# Editing a minibinder against a bacterial phosphatase

The surface this binder covers on bacterial 2,3-diketo-5-methylthio-1-phosphopentane phosphatase has two parts: a helical face with exposed aromatic side chains and an acidic edge, and a neighboring polar patch rich in aspartates. The 78-residue minibinder lays its fourth helix along the face, while its third helix and the following loop meet the patch. All structures and outcomes here are model predictions, unverified by experiment.

Target sequence: MRVVFTSDFDGTVSLRDFYWIVIDKYLGEEYVELYQRWQRKEIKDVDFLNMVFNSINRDYETVLNDIYSIPVDVKAIEFIKWFVENVGDFYLISAGCKYYIDILLEKYGIKDIVKVIANPGYYKDGSIYMVPDSTKEYYSEVFGVDKGKAVEMIKRDSDFVFFAGDSRPDYYAAKVADYVFAKHQLADILRQEGISFFEFKDFGDIMEETKRLIPFIRDGKFKELYYEKNIGF

Starting binder, the first lead: MREVIEELLARIRAQPGLSPEQIRELEEYVEAIRRALEGELPIEEGIAAADEVGQIVKGYSADMPIEVHRLYRALEAA

Modelled complex:
Amino acid sequence: MRVVFTSDFDGTVSLRDFYWIVIDKYLGEEYVELYQRWQRKEIKDVDFLNMVFNSINRDYETVLNDIYSIPVDVKAIEFIKWFVENVGDFYLISAGCKYYIDILLEKYGIKDIVKVIANPGYYKDGSIYMVPDSTKEYYSEVFGVDKGKAVEMIKRDSDFVFFAGDSRPDYYAAKVADYVFAKHQLADILRQEGISFFEFKDFGDIMEETKRLIPFIRDGKFKELYYEKNIGF
Amino acid sequence: MREVIEELLARIRAQPGLSPEQIRELEEYVEAIRRALEGELPIEEGIAAADEVGQIVKGYSADMPIEVHRLYRALEAA
């Protein structure tokens, strides 16, 4: 039996989106109009992120320190290690840039045990450049990575797929996964639509619930347990 | 900055889809931001609170994340 965990990175594993750190440090008030246009869907997510990341213009060590400053849920690090050792593969699935995600995973010593689906990118001439890979099954013109398609791809070769997320771009992934952990906007959307999920604050909650579920998933009793819990609410 | 804090609180309290518990949590975080800005808490605690507010309010409208960002800049300048 292949049990897989999939999770968004920005706002789910991390506690602050990296593009906000870049805006805070390197853009003036001109970001406001750019941000508003993006929120009105006048700019694709990939283009917005690149407009922000291309504006860094700092030496490599400065950018490295900015990436290291991304606050992370340290309980997510503990959970990832436990899950990979005891259960199965862990995927980060992100519409952000693989460049900063990989650096953070290396900082926490988990790069070799986490599988990453995110937009390729690199540092050049003071800035980060994100280059979506249009050859991938999960490609999206808007996001670079369609998280729902990524989870669908993983699910074809898996017996059970978890998903954890925090915001509207996670919605399709949450609908495709077998068991959903959600917080913030994603939780609100799923609740409004009557879609079952486990609401979490941090990965400690996820670890506790995942540990409870694994014996039932392996014994083929998951539907009985999941149905019973939802009826009791 | 006090005007930004009051505007953010007003938007939080009026936001459809936030639970009473979420509103109370956000109010506590915004109070921590105010206290840090006024020297009553370490700046690092204000920044952490701003992180929490920003992650909770993102995706509802552009106004609240922009207001949080202004508070972030004030915290970093302190």
């Amino acid at each position: 039996m292949r049990v897989v965990f999939t999770s968004d990175f920005d706002g789910t594993v991390s506690l602050r989106d990296f593009y906000w750190i870049v805006i805070d440090k390197y853009l003036g008030e001109e970001y406001v109009e750019l941000y508003q246009r993006w929120q009105r869907k006048e700019i694709k997510d990939v283009d917005f992120l690149n407009m922000v990341f291309n504006s860094i213009n700092r030496d490599y060590e400065t950018v490295l320190n900015d990436i290291y400053s991304i606050p992370v849920d340290v309980k997510a690090i503990e959970f990832i290690k436990w899950f990979v050792e005891n259960v199965g593969d862990f995927y980060l699935i992100s519409a952000g840039c693989k460049y900063y995600i990989d650096i953070l995973l290396e900082k926490y010593g988990i790069k070799d045990i986490v599988k990453v689906i995110a937009n390729p990118g690199y540092y050049k001439d003071g800035s980060i450049y994100m280059v979506p890979d249009s050859t991938k099954e999960y490609y999206s013109e808007v996001f670079g990575v369609d998280k729902g398609k990524a989870v669908e791809m993983i699910k074809r070769d898996s017996d059970f797929v978890f998903f954890a997320g925090d915001s509207r771009p996670d919605y399709y992934a949450a609908k495709v996964a077998d068991y959903v952990f959600a917080k913030h906007q994603l939780a609100d959307i799923l609740r409004q639509e009557g879609i079952s999920f486990f609401e979490f604050k941090d990965f400690g909650d996820i670890m506790e619930e995942t540990k409870r579920l694994i014996p039932f998933i392996r014994d083929g009793k998951f539907k009985e347990l999941y149905y019973e819990k939802n009826i009791g609410f | 900055m006090r005007e930004v804090i009051e505007e953010l609180l007003a938007r939080i309290r009026a936001q459809p889809g936030l639970s009473p518990e979420q509103i109370r949590e956000l109010e506590e975080y915004v109070e921590a931001i105010r206290r840090a800005l006024e020297g009553e808490l370490p700046i690092e605690e204000g920044i952490a609170a701003a992180d929490e507010v920003g992650q909770i309010v993102k995706g509802y409208s552009a106004d609240m994340p922009i207001e949080v960002h202004r508070l972030y800049r004030a915290l970093e300048a302190a």

Edits always refer to binder residues.

## 1. Y60F, Y72W, R73Y, E76K

Combining Y60F, Y72W, R73Y and E76K gives a large predicted loss against the starting design. The edits replace side chains that hydrogen-bond to the target: Y60 to D188, Y72 to R16, and R73 to the backbone of I23 and L27. The mutant cannot be placed reliably, and no single edit can be blamed.

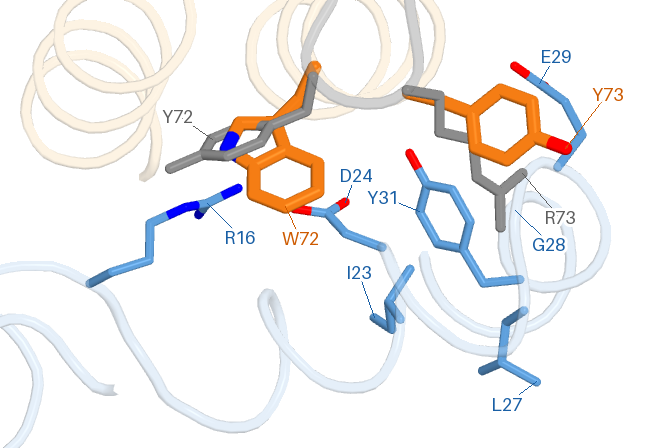
R73Y and Y72W, with old side chains in gray, new ones in orange, and target residues including R16, D24 and E29 in blue. Dashes in these pictures mark polar contacts in a single prediction; the text counts only contacts that most of the models share.

## 2. E76K

E76K alone scores above the starting design and becomes the current lead. The helix 4 glutamate has no stable partner, whereas lysine forms a salt bridge with target D24. Reversing the charge beside this acidic edge probably outweighs the contacts lost elsewhere, including binder Q55's hydrogen bond to target D17.

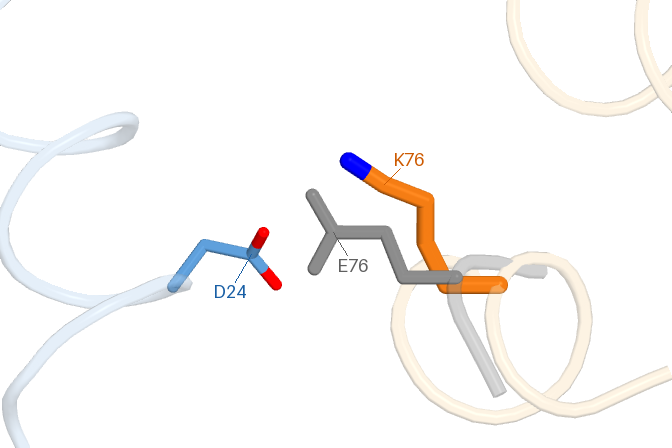
E76K beside target D24.

## 3. A62Q

With A62Q, predicted affinity is lower. Alanine, early in helix 4, nestles against target Y35, Q36 and Q39, while glutamine keeps only Q39. The longer side chain seems to fit this spot less well.

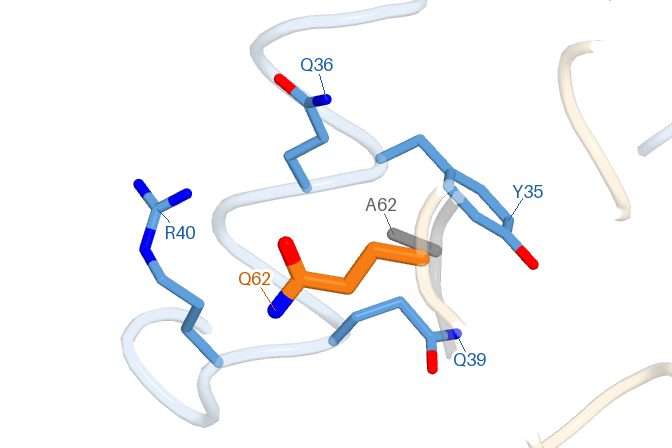
A62Q with target Y35, Q36, Q39 and R40.

## 4. D51E, Q55V, A62G, R73V

The calculation strongly disfavors D51E, Q55V, A62G and R73V together, and finds no dependable pose. Glycine removes the methyl group resting near target Y35, and valine cannot reproduce binder R73's salt bridge to target E29. Either could contribute.

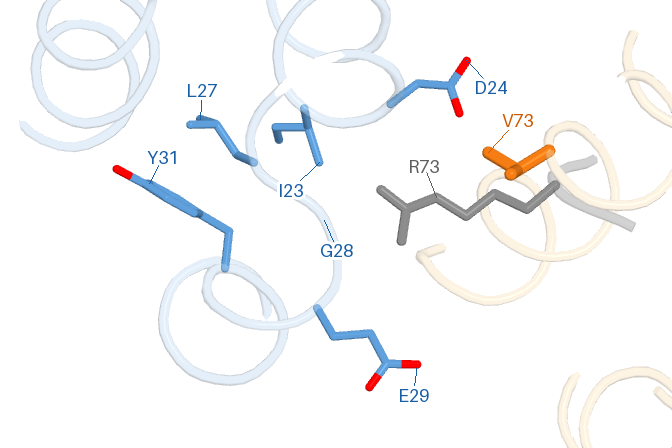
R73V near target I23, L27 and E29.

## 5. L18H, Q55Y, G59D, H69K

The mutant carrying L18H, Q55Y, G59D and H69K scores far below the current lead. Its placement is uncertain, leaving only the old contacts as clues: binder H69 sits against target W20 and Y31, Q55 against target L15, and the G59 backbone bonds to target Q185. Both parts of the interface may be disturbed.

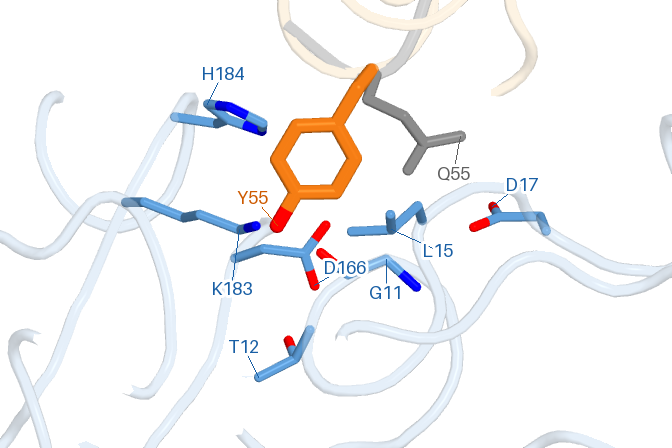
Q55Y, overlaid on the earlier pose, among target L15, D17 and H184.

## 6. D51E

On its own, D51E brings a predicted gain and joins E76K in the current lead. This helix 3 position trades a salt bridge with target R16 for packing against it. Binder Q55 also gains contact with that arginine and hydrogen-bonds to target D17, so the extra methylene may help the helix settle.

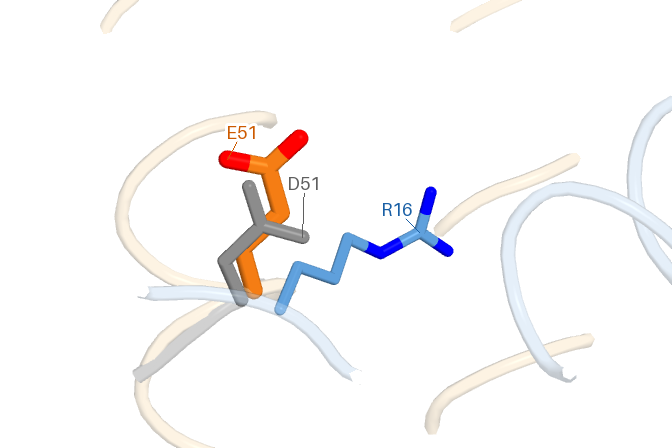
D51E beside target R16.

## 7. G17A, L18E, E51Q, Y60K

Together, G17A, L18E, E51Q and Y60K underperform badly in silico. Binder K60 makes a salt bridge with target D188, but binder E18 brings a negative charge near that same aspartate, and Q51 loses the packing on target R16. Repulsion and a looser helix 3 plausibly outweigh the new pairing.

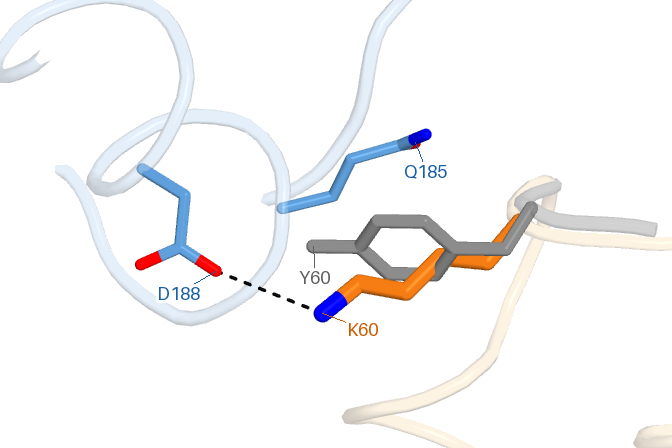
Y60K with target Q185 and D188.

## 8. G59P

G59P produces a large predicted loss. In the loop before helix 4, glycine's backbone hydrogen-bonds to target Q185; proline merely rests against it. Proline lacks an amide hydrogen and restricts backbone geometry, which may also explain why binder Q55 and K58 lose contacts.

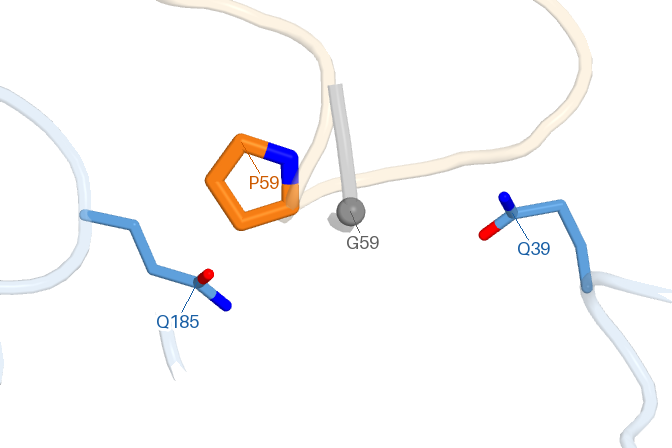
G59P with target Q39 and Q185.

## 9. Q55N

Q55N scores below the current lead. From helix 3, glutamine lies along target L15 and R16 and bonds to both side chain and backbone of target D17. Asparagine, a methylene shorter, bonds only to the target L15 backbone, suggesting that reach matters in this setting.

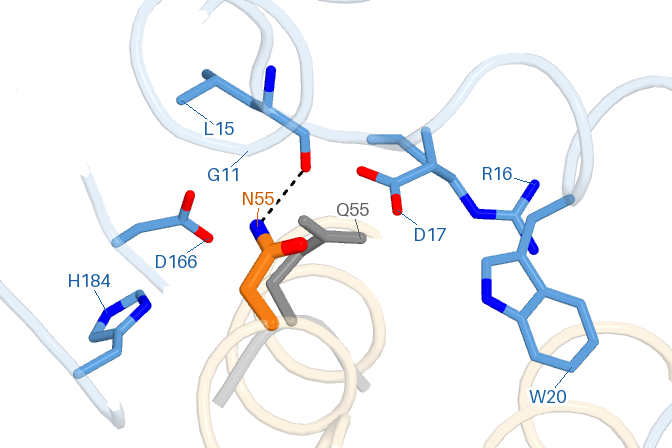
Q55N near target L15, R16 and D17.

## 10. Q22E, L41G, P65A, I66F

Predicted affinity is much lower with Q22E, L41G, P65A and I66F. Binder A65 and F66 both still meet the aromatic face, but Q22E turns a hydrogen bond with target D188 into a meeting of like charges. L41G has no stable target contact, though it could loosen the binder's own loop.

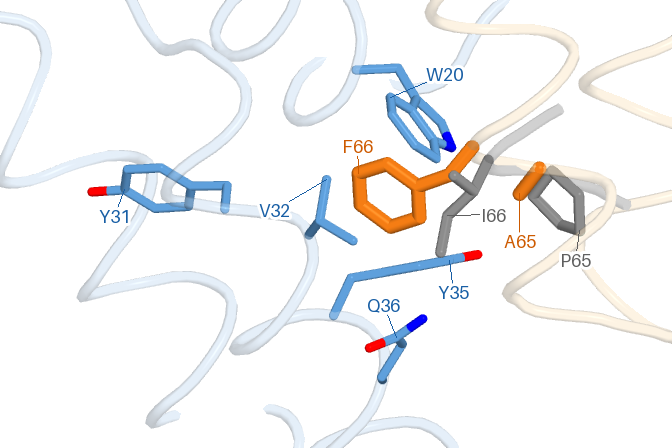
I66F and P65A against target W20, Y31, V32 and Y35.

## 11. G54E, Q55N, D63E, Y72R

The combination of G54E, Q55N, D63E and Y72R outperforms the current lead in silico, and all four edits carry forward. Where glycine has no partner, E54 forms a salt bridge with target R16 and leans on target W20. Binder R72 exchanges tyrosine's hydrogen bond to target R16 for a salt bridge with target D24, though it stays near R16's like charge.

Binder N55 bonds to target L15 and, through its own backbone, target H184, while binder E63 makes no lasting contact. Since Q55N alone is disfavored, its companions probably compensate for it or change its fit, but their shares cannot be separated.

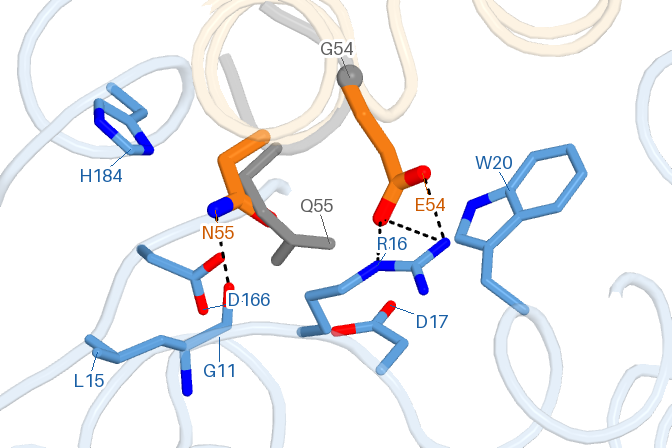
Q55N and G54E with target L15, R16, W20 and H184.

## 12. G17K, I56T, H69L, R73W

A large predicted loss follows G17K, I56T, H69L and R73W. Binder W73 finds contacts around target D24, but T56 lets go of target H184, L69 loses target Y31, and K17 approaches the like charge of target R168. Several penalties may be adding up.

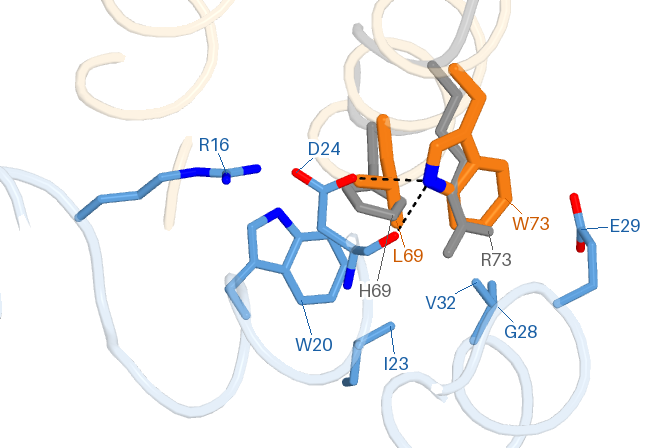
R73W and H69L near target W20, D24 and E29.

## 13. E51K, K58W, H69W, R70I

The set E51K, K58W, H69W and R70I is heavily disfavored by the calculation. Both tryptophans reach target W20, but the binder shifts, and salt bridges disappear from K58 to target D17 and D166 and from R70 to target E29. Added bulk appears to be a poor substitute for matched charges.

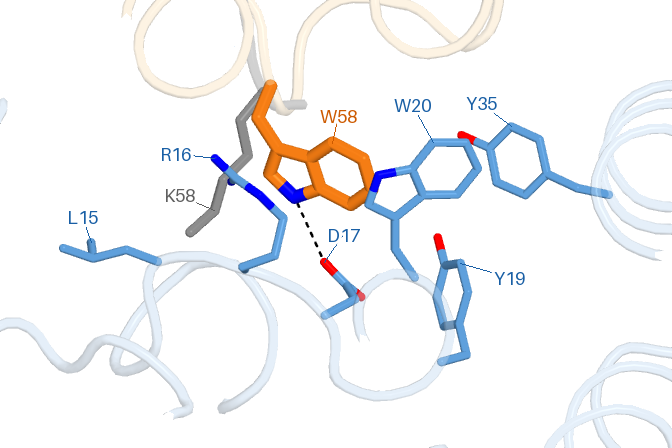
K58W, with the old binder overlaid on the new pose, near target R16, D17 and W20.

## 14. P65A

P65A leaves predicted affinity essentially unchanged and is not kept. Alanine touches target W20 and Y35 just as proline does, so the ring seems dispensable in helix 4. This hints that mutant 10's loss comes from its other edits.

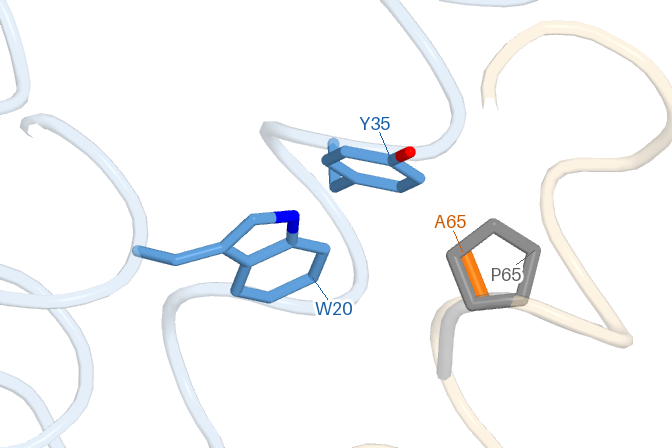
P65A against target W20 and Y35.

## 15. H69L

By itself, H69L scores far below the current lead. Histidine, midway along helix 4, fits against target W20 and Y31 while hydrogen-bonding to target D24 and Y31. Leucine contacts W20 and D24 but cannot make those bonds, suggesting that hydrophobic packing alone is insufficient here.

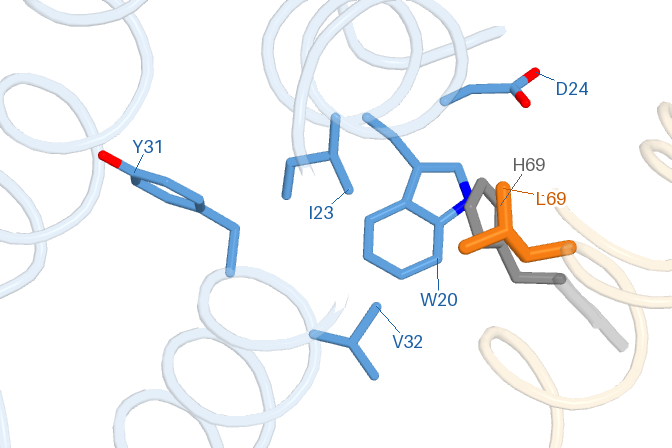
H69L among target W20, D24 and Y31.

## 16. K58N

K58N underperforms in silico. The loop lysine reaches the backbone of target D10 and forms salt bridges with target D17 and D166. Asparagine bonds to target W20 instead, presumably leaving the acidic cluster without its countercharge.

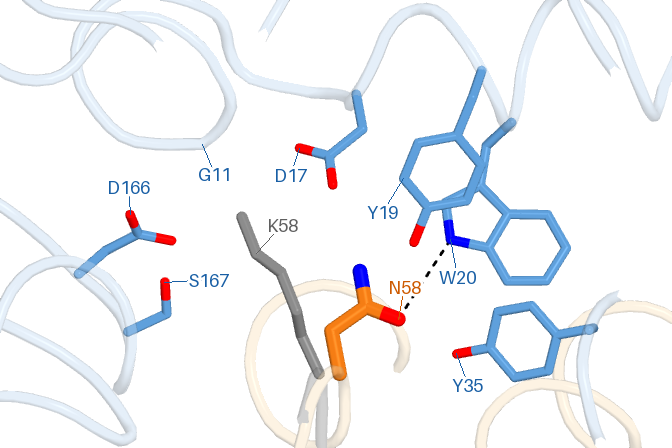
K58N with target D17, W20 and D166.

## 17. I56L, P65L, H69V, R72K

With I56L, P65L, H69V and R72K, predicted affinity falls steeply, and no trustworthy pose emerges. Valine, like leucine, lacks binder H69's hydrogen-bonding groups, making it a reasonable suspect, though the other edits may contribute.

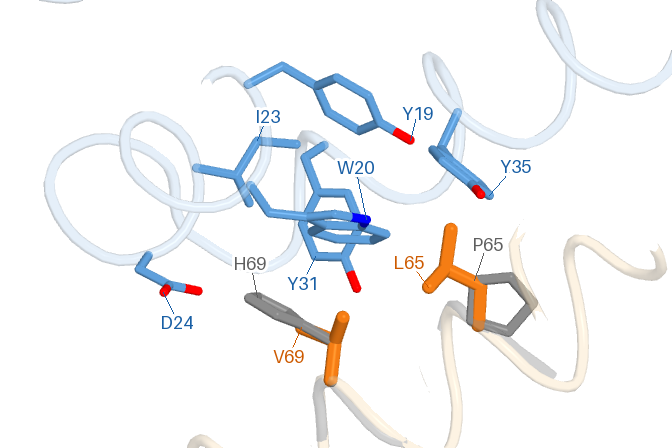
H69V and P65L, overlaid on the earlier pose, near target W20, D24, Y31 and Y35.

## The final design

Mutant 11 is the best overall and scores far above the start. It carries D51E, G54E, Q55N, D63E, Y72R and E76K.

Final sequence: MREVIEELLARIRAQPGLSPEQIRELEEYVEAIRRALEGELPIEEGIAAAEEVENIVKGYSAEMPIEVHRLRRALKAA

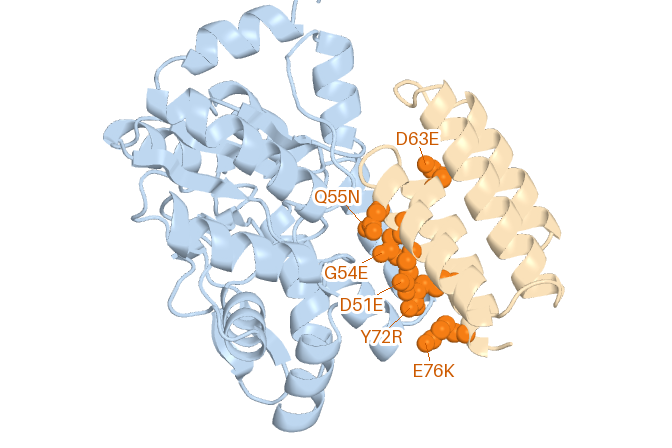
The whole final complex, with the target pale blue, the binder pale orange, and side chains that differ from the start as orange spheres.

## What this target wants

Along binder helix 4, the predictions favor compact side chains against the aromatic face: alanine at 62, and proline or alanine at 65, beside the nonpolar I66. At 69 they favor histidine, which both packs and hydrogen-bonds. Basic residues at 70, 72, 73 and 76 appear to suit the acidic edge around target D24 and E29, although only E76K is tested alone and its salt bridge does not persist in the final model.

Across the polar patch, the favored binder has glutamates at 51 and 54 beside target R16, lysine at 58 reaching target D17 and D166, and glycine at 59 bonding to target Q185. Position 55 holds a hydrogen-bonding amide whose preferred length may depend on its neighbors.

The predictions argue against proline at 59, leucine at 69, glutamine at 62 and removing the charge at 58. More tentatively, since the evidence comes from combined edits, they also discourage acidic side chains near target D188.